The target was a carboxypeptidase regulatory-like domain-containing protein, or possibly one domain of it: MSEAAGDRMLHQGQVLRDDGAPVPGALVAVVSGTAPTPEVGIRCDSEGRFRIALPPGRFRLTAHAPDGALGSTEIEAVGATAAAPVEIRIVLERSP

The starting binder was a nanobody of 114 residues: DVQLQESGGGLVQAGGSLRLSCAASGSIDSIDAVGWWRQAPGKEREFVARIFLGVITGLADSVKGRFTISIDSAENTLALQMNRLKPEDTAVYYCFAYIGRYYWGQGTQVTVSS

Folding the sequences together gives this model.
Amino acid sequence: MSEAAGDRMLHQGQVLRDDGAPVPGALVAVVSGTAPTPEVGIRCDSEGRFRIALPPGRFRLTAHAPDGALGSTEIEAVGATAAAPVEIRIVLERSP
Amino acid sequence: DVQLQESGGGLVQAGGSLRLSCAASGSIDSIDAVGWWRQAPGKEREFVARIFLGVITGLADSVKGRFTISIDSAENTLALQMNRLKPEDTAVYYCFAYIGRYYWGQGTQVTVSS
């Protein structure tokens, strides 16, 4: 029996533009990491917020807006400990 | 890291078709996102189409129903099939790959005459 994945914790996050405005309807996915995660995208709500269950590890999350803008962040997800998970912020890159 | 080279641009009459290709140095179907932006003279770059995680496609409203984006895994290329072209599609088309940041090709000119 493998223990590689560990317990998952629900993490909250928000997708923002470079000026701080939320991005309604953004799509977020884990694009790489140290443990298996679902490959499907998570749609943000009207305030650009999303929730994702992650096992302990390091992950890169990438978001894209309906207008094509992209951004990413690397995070360290915590396990089922007493400490609260860090809020995830994904800031979309300025238009190229 | 990722090197990109566009091809397939040119001059075409309104109503015509073109197929753009983008060759990539890395495995294209494992990149966060690949796609196309375009820039018309005097305008900012505008999103055209992308494939997220190799499977999730998205197109700008202005090209929906006319353009199709696809990956050829065997040739490690990204393609943009452009049908029913209009003069407003005239632009330099840039292939991009996104893996934590953008990587861009040099661009290929598409000119649609009326």

The site lay across the target's strands, where hydrophobic Leu27, Ala29, Val31 and Leu70 sat among polar Arg60, Thr62, His64 and Ser72. Target loops added Pro66, Asp67, Glu93 and Pro96. Numbering here runs sequentially along each chain and follows no antibody scheme. All structures and binding outcomes were computed, not measured.

In the starting model, the nanobody's CDR1 made a salt bridge from Asp32 to target Arg60, while Phe52 in CDR2 covered the patch around target Ala29. In CDR3, Phe96, Tyr98 and Tyr102 gathered around target Leu70. Every mutation was made in the nanobody, on the best design so far, called the template.

The first mutant combined Phe52Leu with Tyr98Phe, and predicted affinity stayed about the same. Phe52 had rested against target Leu27, Ala29, Val31, Thr62 and His64, whereas the smaller leucine only grazed the surface. Phe98 kept the ring's packing but lost the hydrogen bonds to target Ser72 and Glu93. Those losses apparently cost little, but the template was left as it was.

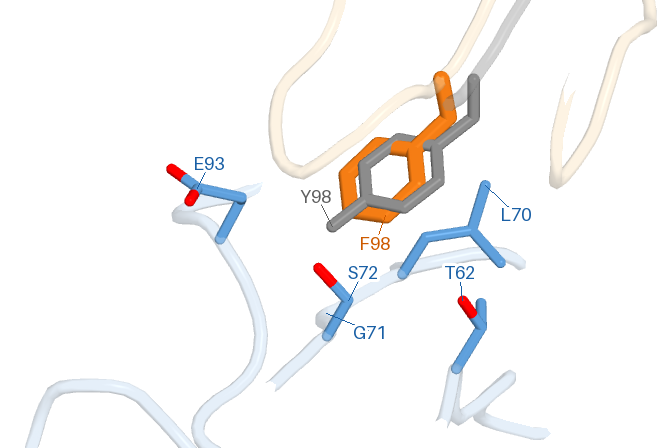
Tyr98Phe beside target Leu70, Ser72 and Glu93, with the old side chain in gray, the new one in orange and target residues in blue. The close-ups each come from a single predicted structure, whose polar contacts are dashed; some don't hold up in repeat predictions, and the text doesn't count them.

Asp32Asn with Tyr102Phe was predicted to weaken binding greatly. Asp32 had paired with target Arg60 and hydrogen-bonded to target Thr62, while Tyr102 had bonded to the backbone of target Leu70. The mutant could not be placed reliably on the target. Asparagine keeps aspartate's shape without its charge, so a lost salt bridge was a plausible cause, though this pair alone could not show it.

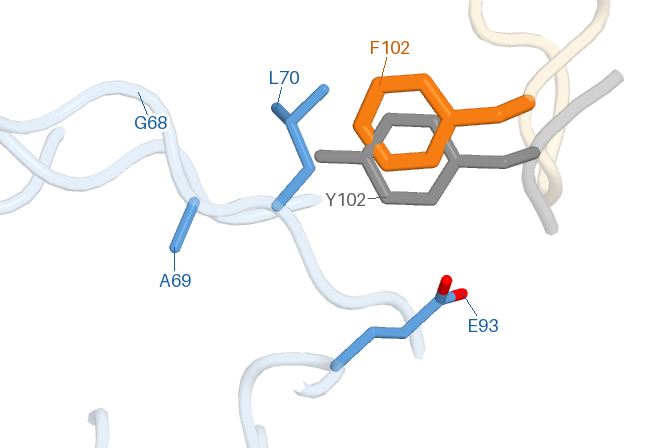
Tyr102Phe with target Gly68, Ala69, Leu70 and Glu93.

Pairing Ala33Leu with Gly100Ser was computed to be highly unfavorable. Ala33 in CDR1 had touched target Leu70, and Gly100 in CDR3 had lain at the edge of contact with target Arg60, Ser72 and Glu93. No dependable complex emerged. Leucine may have been too long for the space, or serine may have disturbed a loop shape that needed glycine's flexibility.

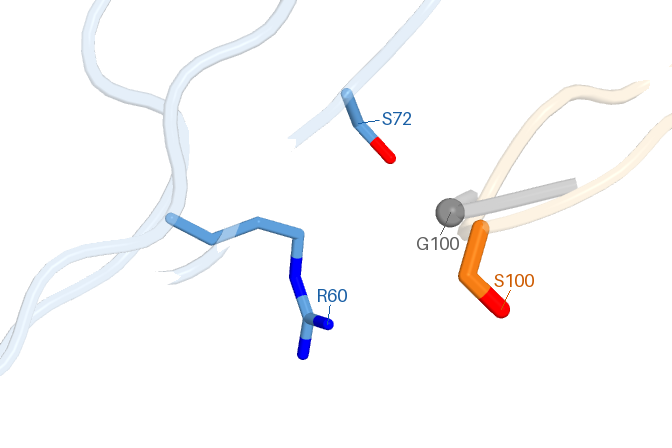
Gly100Ser near target Arg60 and Ser72.

With Asp32Ala and Arg101Asn, predicted affinity decreased sharply. The binding mode became uncertain, but alanine could supply neither the salt bridge to target Arg60 nor the hydrogen bond to target Thr62. Arg101 in CDR3 had only brushed target Glu93. Two poor mutants now shared the loss of Asp32, which suggested that its charge mattered, although each carried another mutation.

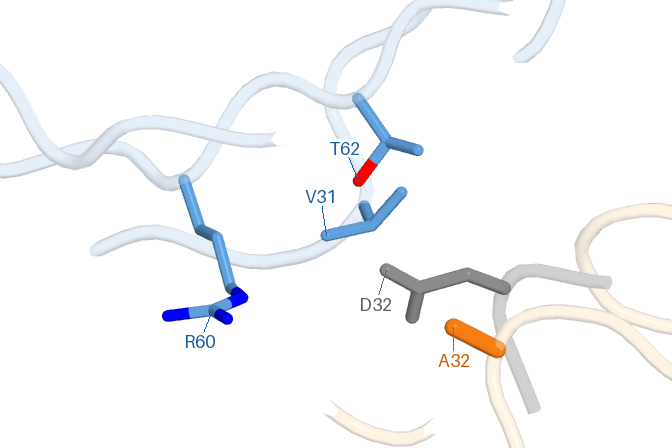
Asp32Ala with target Val31, Arg60 and Thr62.

Ala33Val alone made little difference to predicted binding. Valine leaned on target Leu70 as alanine had, so there appeared to be room for a small branched side chain. Elsewhere, Tyr102 reached target Pro96, while Asp32 let go of target Thr62 and Phe52 of target His64. The template did not change.

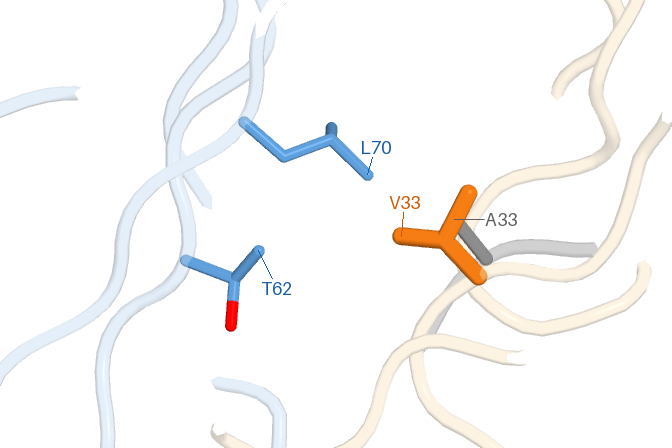
Ala33Val beside target Thr62 and Leu70.

Tyr98Phe by itself was computed to be roughly neutral and was not adopted. Removing the hydroxyl ended the hydrogen bonds to target Ser72 and Glu93, yet the ring still lay against both, as well as target Thr62, Leu70 and Gly71. A hydroxyl must give up water to bond at an interface, which may explain why these bonds added so little beyond the ring's packing.

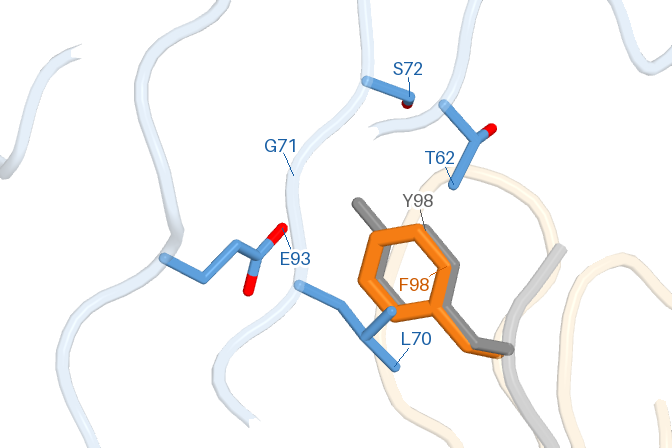
Tyr98Phe among target Thr62, Leu70, Gly71, Ser72 and Glu93.

The single mutation Tyr102Phe left predicted affinity essentially level, and the template stood. Phenylalanine stayed on target Leu70 but lost the hydrogen bond to its backbone and the contact with target Glu93. This hydroxyl also looked dispensable, which pointed to Asp32Asn as the likelier source of trouble in the earlier pair.

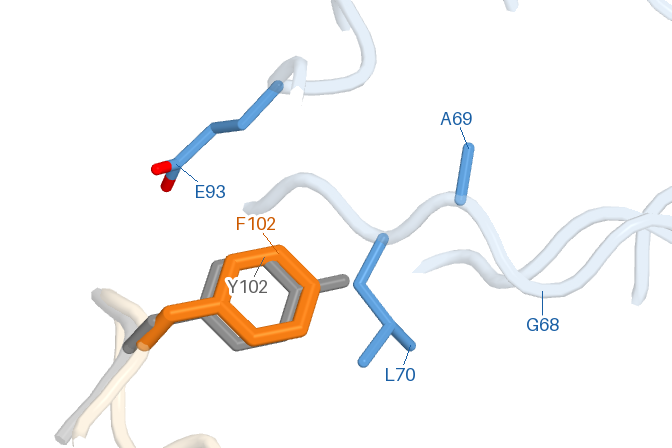
Tyr102Phe next to target Leu70 and Glu93.

Tyr98Pro was predicted to weaken binding severely. Tyrosine had spanned target Thr62, Leu70, Gly71 and Glu93, and with proline there was no trustworthy bound structure to inspect. Since phenylalanine had been tolerated, the likely problem was the missing ring, proline's restriction of the CDR3 backbone, or both.

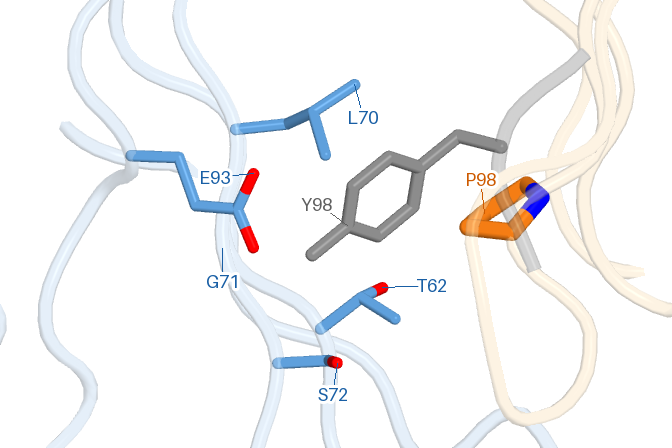
Tyr98Pro with target Thr62, Leu70, Gly71, Ser72 and Glu93.

Phe52His together with Tyr98Leu caused a large decrease in predicted affinity. Histidine brought a polar ring to a position that had faced target Leu27, Ala29 and Val31, and leucine replaced the flat ring that had lain over target Leu70 and Gly71. Either could have been a poor match, and the modelled complex was too uncertain to say which.

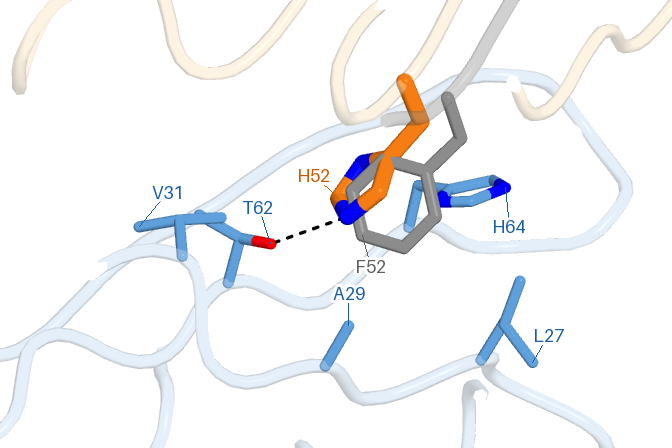
Phe52His with target Leu27, Ala29, Val31, Thr62 and His64.

Ala33Val combined with Phe52Leu was predicted to strengthen binding, and both mutations entered the template. Val33 remained on target Leu70, while Leu52 held only target Ala29 out of phenylalanine's broad footprint. Ile56 picked up target Val40 and Tyr102 picked up target Pro96, as Asp32 lost its hold on target Thr62. Neither mutation had helped in its earlier setting. Enlarging one side chain while shrinking the other may have improved the overall fit, though the contacts did not establish this.

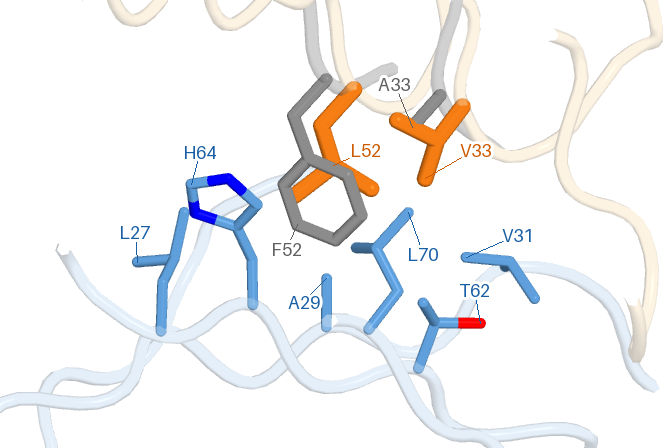
Phe52Leu and Ala33Val against target Leu27, Ala29, Val31, Thr62, His64 and Leu70.

Gly58Met increased predicted affinity and was carried forward. Glycine at this CDR2 position had made no lasting contact, whereas methionine reached Pro66 in a target loop. A flexible, nonpolar side chain suits the hydrocarbon ring of proline, and this new packing probably explained the gain. Tyr98 also settled against target Ser72, while Leu52, Ile56 and Tyr102 drew away from target Ala29, Val40 and Pro96, respectively.

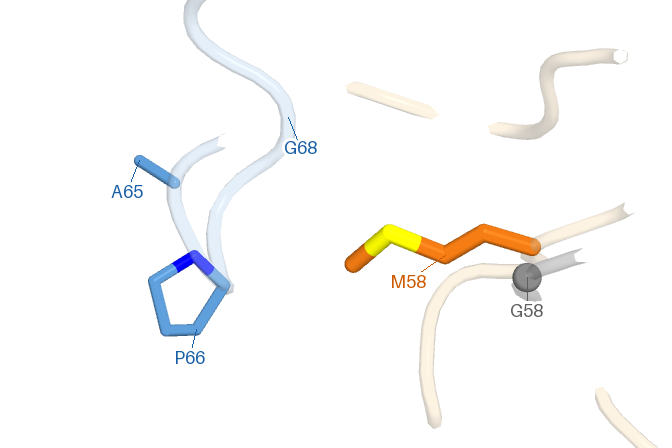
Gly58Met near target Ala65, Pro66 and Gly68.

The mutant carrying Tyr98Gly and Gly100Ser was computed to be strongly unfavorable. Glycine left no side chain to cover target Leu70, Gly71, Ser72 and Glu93, and no convincing bound arrangement was found. That fitted a need for a ring at binder position 98. However, Gly100Ser had also appeared in an earlier poor mutant, so the blame could not be divided.

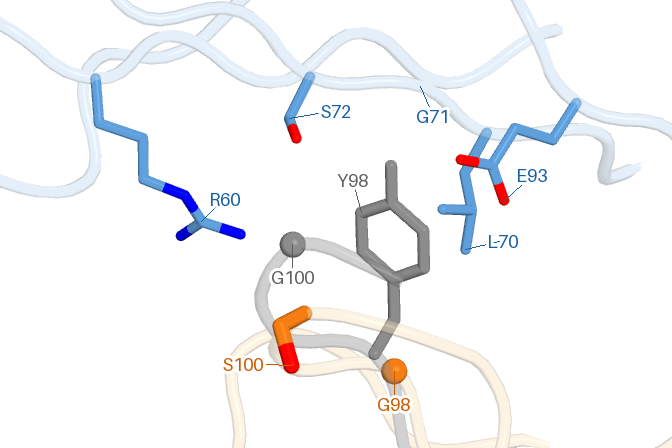
Tyr98Gly and Gly100Ser with target Arg60, Leu70, Gly71, Ser72 and Glu93.

Ile99Val and Tyr102Arg, both in CDR3, lowered predicted affinity steeply. Arg102 formed a salt bridge with target Glu93 and a hydrogen bond to the backbone of target Arg94, but gave up tyrosine's packing against target Leu70. Val99 lost isoleucine's faint contact with target Arg60. The changes spread further, with Met58 moving from target Pro66 to His64 and Tyr98 leaving target Gly71. The new polar bonds seemingly could not repay the lost packing, though neither mutation was tested alone.

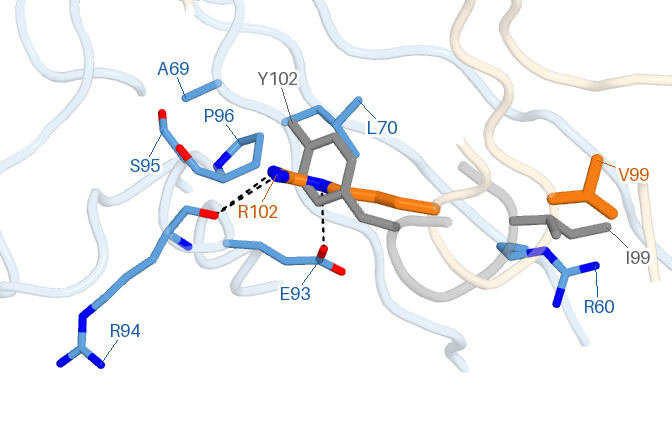
Tyr102Arg and Ile99Val with target Arg60, Leu70, Glu93 and Arg94.

Val55Ser plus Tyr98Phe was computed to be favorable, and this mutant became the template. Position 55 in CDR2 had no persistent target contact before or after. Phe98 kept the packing on target Leu70, Gly71, Ser72 and Glu93 without tyrosine's hydrogen bonds, and Tyr102 regained a bond to the target Leu70 backbone that had lapsed along the way. Tyr98Phe had been neutral in the starting design, so the gain could have come from the serine, from the ring's altered surroundings, or from both.

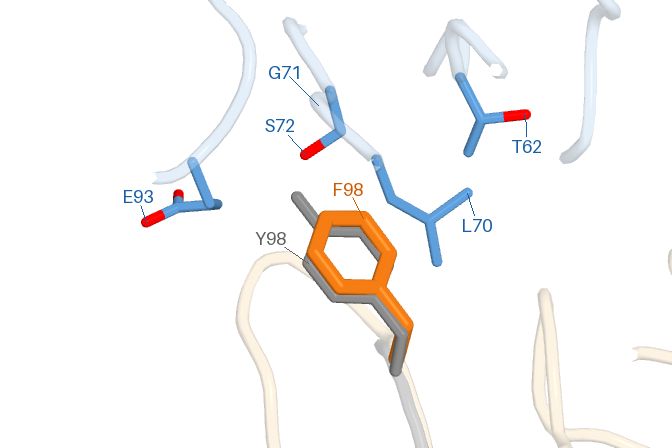
Tyr98Phe over target Thr62, Leu70, Gly71, Ser72 and Glu93.

Ile31Ala with Val34Ser was predicted to weaken binding. Neither CDR1 position engaged the target steadily in either form, so the contacts offered no explanation. Trimming these hydrophobic side chains may have loosened the nanobody's own support for Asp32 and Val33, which lay between them.

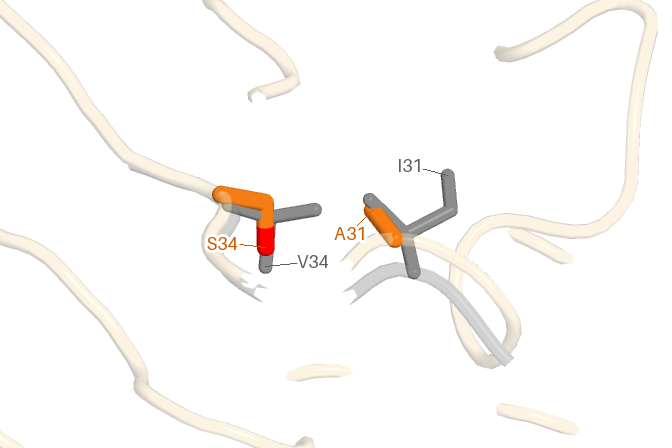
Ile31Ala and Val34Ser, with no target residue close enough to be drawn.

When Ile31Ala was paired with Gly100Glu, predicted affinity decreased. Glu100 made a salt bridge to target Arg60, but the backbone hydrogen bond that Gly100 by then made to target Ser72 disappeared. Ala31 stayed off the target, and Val33 lost contact with target His64. Ile31Ala was a reasonable suspect, having appeared in two unfavorable mutants, but it was never isolated.

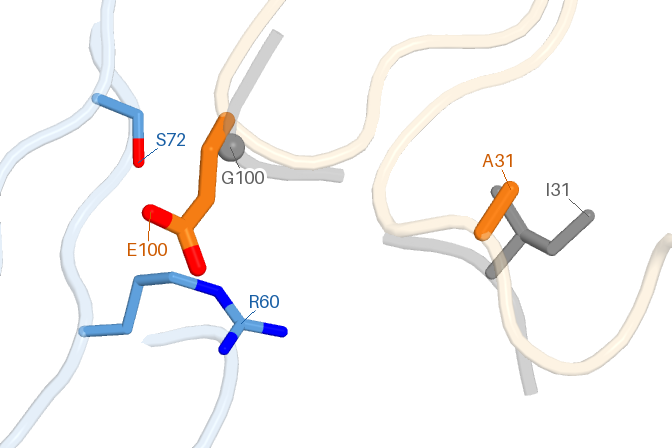
Gly100Glu and Ile31Ala, shown with target Arg60 and Ser72.

Asp29Asn with Gly100Glu left predicted binding about where it was, and the template was retained. Position 29 in CDR1 had no stable target contact with either side chain. Glu100 again gave up the bond to target Ser72, and this time it lay against target Arg60 without a salt bridge, close to the like charge of target Glu74. Glycine therefore did not seem essential at binder position 100, which added to the suspicion on Ile31Ala.

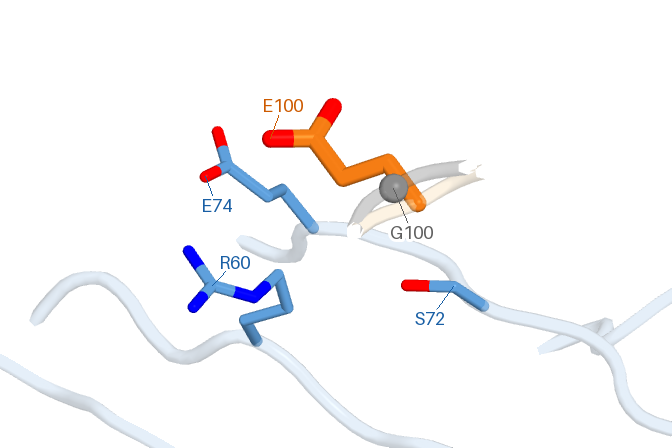
Gly100Glu near target Arg60, Ser72 and Glu74.

The best design carried Ala33Val, Phe52Leu, Val55Ser, Gly58Met and Tyr98Phe. It was computed to be far more favorable than the start, and its interface was modelled with confidence.

Its sequence was: DVQLQESGGGLVQAGGSLRLSCAASGSIDSIDVVGWWRQAPGKEREFVARILLGSITMLADSVKGRFTISIDSAENTLALQMNRLKPEDTAVYYCFAFIGRYYWGQGTQVTVSS

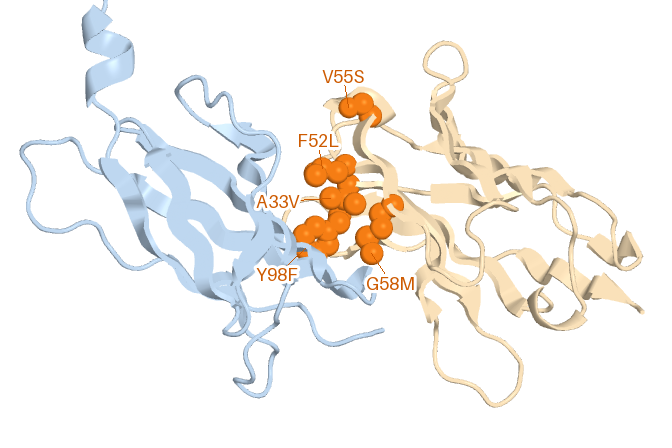
The whole final complex, with the target in pale blue, the binder in pale orange and the side chains that differ from the start as orange spheres.

Taken together, the predictions favored a binder that surrounded target Leu70 with nonpolar surface from Val33, Phe96 and aromatic rings at positions 98 and 102. The hydroxyls on those two rings were optional, but every mutant that removed either ring fared far worse. The predictions also favored keeping acidic Asp32 opposite target Arg60, pairing Val33 with Leu52 near target His64, and extending a methionine from position 58 to target Pro66. The framework contacts, from Trp37, Arg45, Phe47 and Trp104 to target Asp67, Gly68 and Pro96, were present at both start and finish, but those positions were never varied.

The changes to avoid, by the same predictions, were proline at binder position 98 and, on the less direct evidence of paired mutations, a neutral residue at 32, leucine at 33, histidine at 52, serine at 100 and smaller side chains at 31 and 34. New salt bridges were no shortcut either, as both mutants that gained one were predicted to bind more weakly than their templates.